Designing an antibody Fv against nucleoid-associated protein A2478_02985

The surface this antibody covers on the bacterial nucleoid-associated protein A2478_02985 is mostly helical and rich in charged residues, with a short strand and loop alongside. All structures here are computed, and calculation rather than experiment decides whether a change helps, hurts or leaves binding alone.

Target: MFNKLKNFKELRDQAKQLQSQLSTETAEGSGAWGKVKVIMNGNQEVQSVIIEPEMLADKEKLEGALKEAINDAIKKIQRIMAMKMQQGGFSLPGM

Starting Fv: VH: EVQLVESGGGLVQPGGSLRLSCAASGFTFSLYEMHWVRQAPGKGLEWVASIILWMGKTYYADSVKGRFTISADTSKNTAYLQMNSLRAEDTAVYYCARASEESTFYIDYWGQGTLVTVSS VL: DIQMTQSPSSLSASVGDRVTITCRASQSVGSYFAWYQQKPGKAPKLLIYSAYYPMSGVPSRFSGSRSGTDFTLTISSLQPEDFATYYCQQANSYPYTFGQGTKVEIK

Computed backbone of the complex, before any changes:
């Protein structure tokens, strides 16, 4: 058995552990002053979408607010993860 | 409270250099995007440069690309604008500004500005 | 680059007047669009974000609207403290760009 096969398995296991750690971090993206909210995890998976009923009255405003909330969530997730890496907030085997 | 204080402006000859500073307080500096926006006397606003502090990504207006460099020292909570090869058209009040926490795409806090005058 | 064209460049109005300022983007920016207010000798202040939504503390007489690439700032009943220069800005893509400004003056 080659040492490179063992190292390949270790890299795969590290990737799965990182994905699991990322799934526990969340952020809230906001559109329309919080009338549209998107909760997203560290893998950029949407956990929930919350829309105040008044936003349902105007399709174009809702679509814009939702787009903004999603992109805001992505940016906030990236910011949280950068902060965690700088402060040693994530641990990986062998890292 | 959020405060942004610019300094380093002054009179400089064409072709010269200046370094502007923006001292930040009242927020976690390294978690934000910072901007420089200028306003020539009697003219409108012009975006100059941005830095996303938590990833180090920078962006520049075409009018300053290659001549100006935005940077930051997170240990000092200070953003910088290094301005080289200055031209008369760079004469302006330079504002330091911060992206909004409510929506990260917009600027909600501005400093008082620092005047840069480029003339012979 | 996305050009932002404001109209008018200046206007004179009386207290109580309805004031409308328009801004056109040279290409689609969606609702990634803001209005700023600037008084003489002061830094700009974010007034309306996402085309529609006033910042906290902005009086209800200020409203924003959008039709495609055309954006409108409306002041329903002008007050003495509203005499300022107003700038539009797109935040869709770098480079961020501002309109040339609209100066609102006392008649």
């Amino acid at each position: 058995m080659f040492n490179k096969l063992k190292n390949f398995k270790e890299l795969r296991d590290q990737a799965k552990q990182l994905q699991s750690q990322l799934s526990t971090e969340t952020a809230e993206g906001s559109g329309a002053w919080g009338k549209v909210k998107v909760i997203m995890n560290g893998n950029q998976e949407v956990q929930s979408v919350i829309i105040e009923p008044e936003m349902l009255a105007d399709k174009e405003k809702l679509e814009g607010a939702l787009k903004e909330a999603i992109n805001d969530a992505i940016k906030k997730i990236q910011r949280i993860m950068a902060m965690k890496m700088q402060q040693g907030g994530f641990s990986l085997p062998g890292m | 409270e959020v405060q942004l204080v610019e300094s380093g402006g002054g009179l400089v000859q064409p072709g010269g250099s200046l370094r502007l500073s923006c001292a930040a307080s009242g927020f976690t500096f390294s978690l934000y995007e910072m901007h420089w926006v200028r306003q020539a006397p009697g003219k409108g606003l012009e975006w100059v440069a941005s830095i996303i502090l938590w990833m180090g990504k920078t962006y520049y207006a075409d009018s300053v690309k290659g001549r100006f460099t935005i940077s930051a020292d997170t240990s000092k909570n200070t953003a910088y604008l290094q301005m080289n090869s200055l031209r008369a058209e760079d004469t302006a009040v330079y504002y330091c500004a911060r992206a909004s926490e409510e929506s990260t795409f917009y600027i909600d806090y501005w400093g008082q500005g620092t005047l840069v005058t480029v003339s012979s | 680059d996305i050009q932002m064209t404001q109209s008018p460049s200046s206007l004179s109005a009386s207290v109580g007047d309805r004031v409308t300022i328009t801004c056109r983007a040279s290409q689609s920016v969606g609702s990634y669009f803001a209005w700023y207010q600037q008084k003489p000798g002061k830094a700009p202040k974010l007034l309306i974000y996402s085309a529609y939504y006033p910042m906290s503390g902005v009086p209800s007489r200020f409203s924003g609207s959008r039709s495609g690439t055309d954006f409108t700032l409306t002041i329903s009943s002008l007050q003495p403290e509203d005499f300022a220069t107003y700038y539009c800005q797109q935040a869709n893509s770098y480079p961020y760009t501002f309109g040339q400004g609209t100066k609102v003056e006392i008649k």

Numbering runs sequentially along each chain. Antibody residues are labelled heavy or light, and the baseline is the best design so far.

1. Light Y52W changes CDR-L2. The starting design has no reliable pose, so the tyrosine's contacts are unknown. Predicted binding is stronger, and this becomes the baseline. The tryptophan rests against target Glu60 and Lys61, where its larger ring probably covers more of their aliphatic stems.

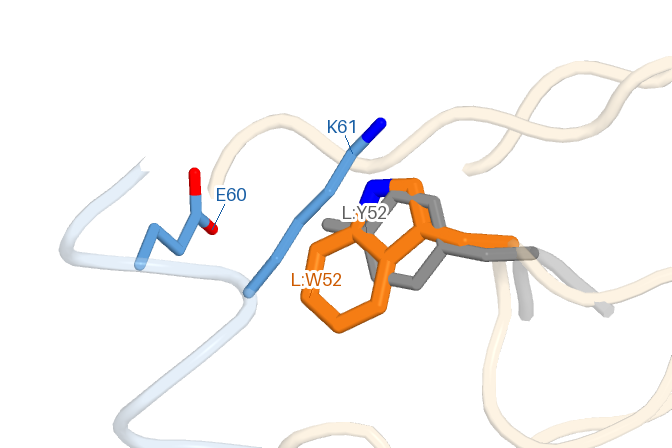
Light Y52W beside target Glu60 and Lys61, with the old side chain gray, the new one orange and target residues blue. Throughout, dashed lines are the polar contacts of just the one model drawn; some don't hold up in repeat predictions, and the text doesn't count them.

2. Next comes heavy M55N with light S50N+Y53F. Heavy Met55 has no lasting contact, light Ser50 hydrogen-bonds to target Glu68, and light Tyr53 lies against target Ala32. The calculation strongly disfavors the combination, so the baseline stays. No dependable pose emerges, and the contacts do not explain why.

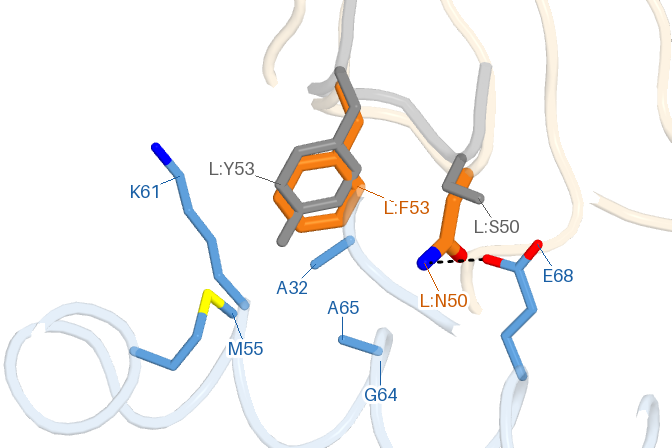
Light S50N+Y53F near target Ala32, Met55, Lys61, Ala65 and Glu68.

3. Heavy E102Q+S103R alters CDR-H3. Heavy Glu102 hydrogen-bonds to target Ser30 and the Gly34 backbone and leans on Trp33, while heavy Ser103 grazes target Asp72. Predicted affinity decreases, and the pair is dropped. The pose becomes uncertain, perhaps because glutamine is a weaker hydrogen-bond acceptor or because arginine crowds the loop.

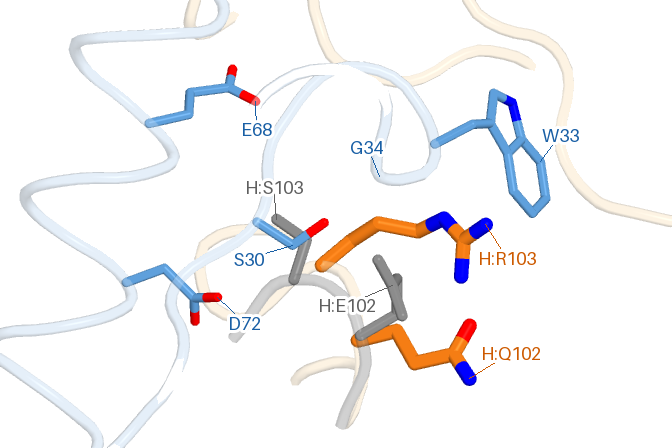
Heavy E102Q+S103R near target Ser30, Trp33, Gly34, Glu68 and Asp72.

4. This variant combines heavy L31Y+S103N with light Y53F. Heavy Leu31 touches target Arg79 and Met83, its backbone hydrogen-bonding to Arg79. Heavy Ser103 brushes target Asp72, and light Tyr53 meets target Ala32. The modelled interface improves, and all three changes carry forward. Heavy Tyr31 preserves the leucine's contacts, heavy Asn103 hydrogen-bonds to target Glu68 and the Ser30 backbone, and light Phe53 sits against target Ala32, Met55 and Ala65. Added hydrogen bonds and a better nonpolar fit could both contribute, but the credit cannot be divided.

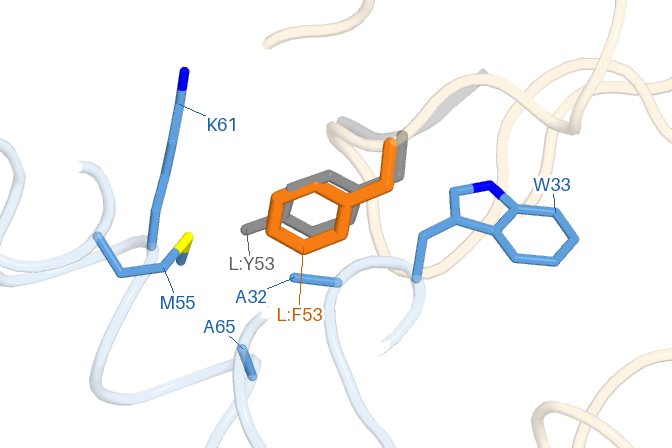
Light Y53F among target Ala32, Trp33, Met55, Lys61 and Ala65.

5. Heavy S30K+E101S goes in with light P54Y. Heavy Ser30 and light Pro54 only skim target Met83 and Trp33, respectively. Heavy Glu101 forms a salt bridge with target Arg79 and a backbone hydrogen bond to Lys76. The modelled interaction gets much weaker, and the set is discarded. No pose can be trusted. Removing an acid and adding a lysine near this basic stretch is a plausible cause, though replacing the proline may matter too.

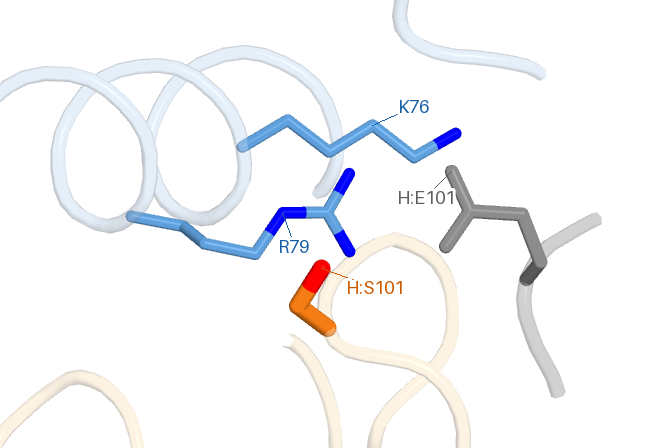
Heavy E101S, overlaid on the baseline pose, near target Lys76 and Arg79.

6. Heavy W54E replaces a CDR-H2 tryptophan that lies on target Gln78 and Arg79 and hydrogen-bonds through its backbone to Gln86. Predicted binding is weaker, so tryptophan stays. The glutamate keeps the backbone bond but touches target Met83 instead, forming no salt bridge. Heavy Ile52 and Met55 pick up contact with target Arg79 as heavy Tyr31 loses it. A broad ring seems to suit this spot better than a complementary charge.

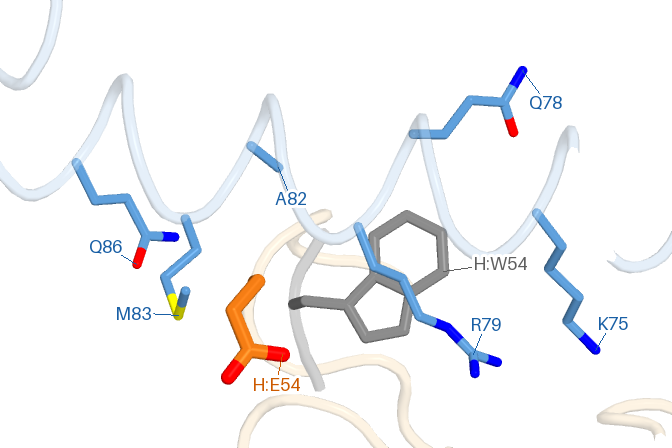
Heavy W54E near target Lys75, Gln78, Arg79, Met83 and Gln86.

7. Heavy Y106G changes a CDR-H3 tyrosine that both presses against target Glu68 and hydrogen-bonds to it. The modelled interface deteriorates sharply, and the baseline is unchanged. The antibody no longer has a well-defined placement. Glycine can supply neither side-chain interaction and probably loosens the loop as well.

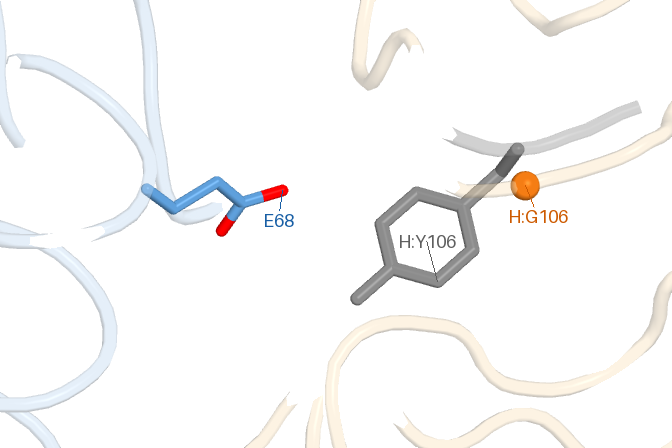
Heavy Y106G beside target Glu68.

8. Here heavy E102R+F105Q accompanies light W52N. Heavy Glu102 engages target Ser30, Trp33 and Gly34; heavy Phe105 covers target Asn71, Asp72 and Lys75; and light Trp52 rests on target Glu60 and Lys61. Predicted affinity decreases steeply, and none is kept. The pose is unresolved. Reversing a charge while removing two aromatic rings likely undermines several parts of the interface at once.

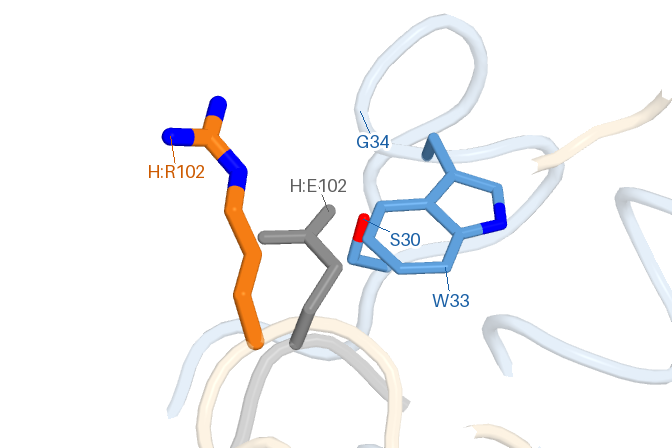
Heavy E102R near target Ser30, Trp33 and Gly34.

9. Heavy Y31D swaps the CDR-H1 tyrosine that lies across target Arg79 and Met83, with a backbone hydrogen bond to Arg79. The calculation disfavors it, and tyrosine remains. Aspartate retains the backbone bond and the Met83 contact, but neither packs against Arg79 nor forms a salt bridge with it. Since leucine and tyrosine both provide that packing, nonpolar bulk appears to be what this position needs.

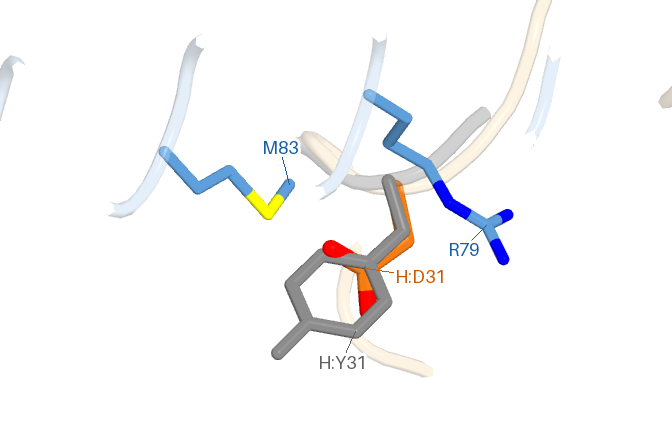
Heavy Y31D beside target Arg79 and Met83.

10. Light G30D+S50N changes a CDR-L1 glycine with no persistent contact and the serine that hydrogen-bonds to target Glu68. Predicted affinity increases, giving a new baseline. Light Asp30 forms a salt bridge with target Lys67. Light Asn50 keeps the Glu68 bond and adds packing, although light Ser31 loses its own bond to Glu68. The new charge pair may drive the gain, but neither change is tested alone. S50N also appeared in variant 2, so its surroundings seem to matter.

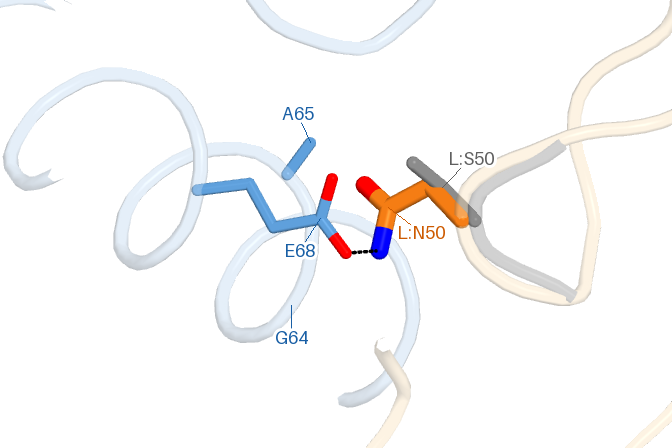
Light S50N near target Gly64, Ala65 and Glu68.

11. Heavy E102K is paired with light D30E+F53Y. Heavy Glu102 contacts target Ser30, Trp33 and Gly34, light Asp30 pairs with target Lys67, and light Phe53 nestles among target Ala32, Met55, Lys61 and Ala65. Predicted binding is far weaker, and the baseline holds. Without a credible pose the cause is uncertain. The light changes are chemically modest, so suspicion falls on the charge reversal, especially as glutamine and arginine at heavy 102 also came in disfavored variants.

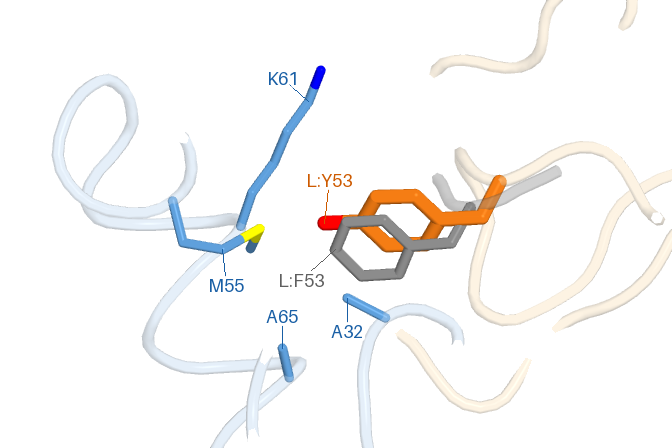
Light F53Y near target Ala32, Met55, Lys61 and Ala65.

12. Light Y32N+F53L replaces two aromatics. Light Tyr32 leans on target Glu68 and hydrogen-bonds to Asn71, while light Phe53 occupies the patch around target Ala32, Met55, Lys61 and Ala65. The modelled interface deteriorates badly, so both rings stay. No convincing pose is found. The smaller replacements may leave gaps, and either could be responsible.

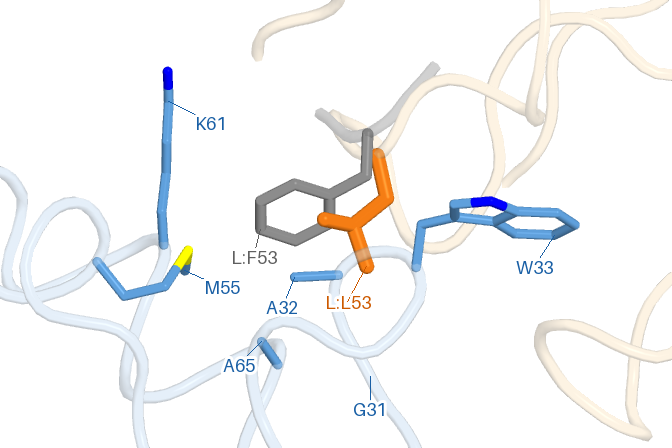
Light F53L, overlaid on the baseline pose, near target Ala32, Trp33, Met55, Lys61 and Ala65.

13. Light M55R changes a CDR-L2 methionine that touches target Trp33. The modelled interaction gets much stronger, and the variant becomes the baseline. Arginine also lies against Trp33, possibly adding a cation–π attraction to the packing. Elsewhere, heavy Glu102 gains packing on target Ser30 and a backbone hydrogen bond to Lys76. Light Ser31 recovers its bond to target Glu68, while light Ser56 leaves target Trp33. Some of the benefit may therefore come from the wider interface settling.

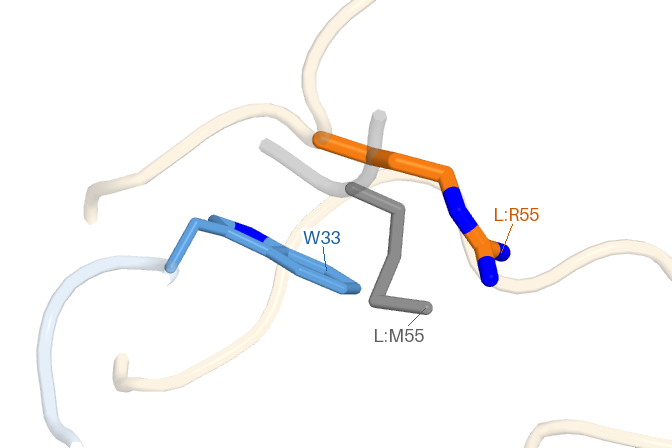
Light M55R beside target Trp33.

14. Heavy M55N, now on its own, replaces a CDR-H2 methionine with no stable target contact. Predicted binding is essentially unchanged, and methionine is retained. Asparagine makes no steady contact either. Light Tyr32 gains a backbone hydrogen bond to target Glu68, and heavy Trp54 loses contact with target Lys75. The position probably tolerates the swap because it sits outside the interface.

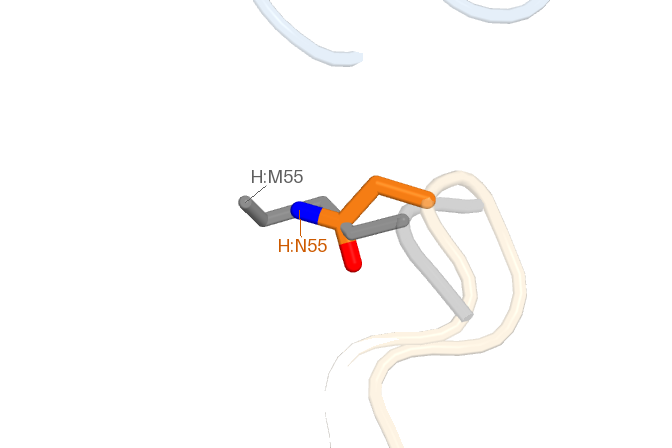
Heavy M55N, with no target residue close enough to draw.

15. Heavy D108L changes a CDR-H3 aspartate that has no consistent contact with the target. The calculation rates it about equal, so the baseline stands. Leucine also fails to engage, which suggests that added hydrophobicity has nothing to work on here.

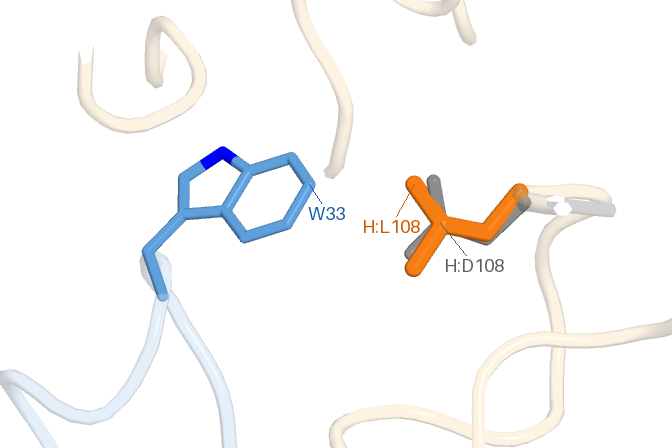
Heavy D108L with target Trp33.

The best design overall is variant 13, carrying heavy L31Y+S103N and light G30D+S50N+Y52W+Y53F+M55R. Its predicted binding is far stronger than the starting design's, and its interface is modelled with confidence.

Final Fv: VH: EVQLVESGGGLVQPGGSLRLSCAASGFTFSYYEMHWVRQAPGKGLEWVASIILWMGKTYYADSVKGRFTISADTSKNTAYLQMNSLRAEDTAVYYCARASEENTFYIDYWGQGTLVTVSS VL: DIQMTQSPSSLSASVGDRVTITCRASQSVDSYFAWYQQKPGKAPKLLIYNAWFPRSGVPSRFSGSRSGTDFTLTISSLQPEDFATYYCQQANSYPYTFGQGTKVEIK

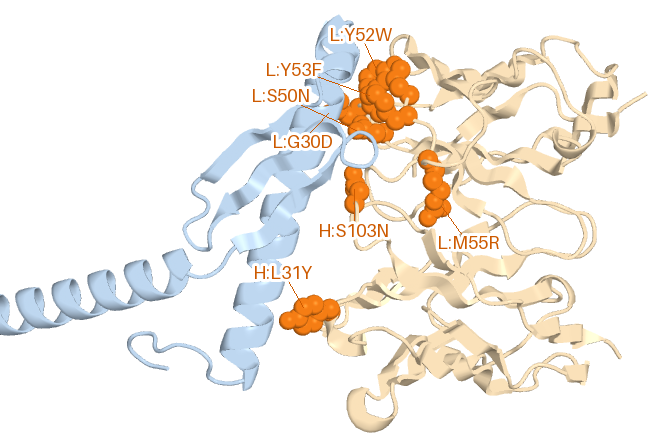
The final complex, with the target pale blue, the antibody pale orange and side chains that differ from the start as orange spheres.

Against this target, the predictions favor aromatic rings lying along the helical surface: heavy Tyr31 and Trp54 around target Arg79 and Met83, heavy Tyr106 on target Glu68, and light Trp52 on target Glu60 and Lys61. At the target loop, they favor light Arg55 against Trp33. With evidence only from combined changes, they also support heavy Phe105, light Tyr32, and light Phe53 on the nonpolar patch by target Ala32.

The favored designs surround target Glu68 with hydrogen-bond donors, including heavy Asn103 and light Asn50. Their acids have definite partners: heavy Glu33, heavy Glu101 and light Asp30 pair with target Lys75, Arg79 and Lys67, respectively, while heavy Glu102 hydrogen-bonds to target Ser30 and Gly34.

The calculations argue against shrinking the contacting aromatics, replacing heavy Glu102, or trading a ring for an acid merely because a target arginine is near. The changes tried at heavy 55 and 108, which make no steady contact, offer no predicted gain.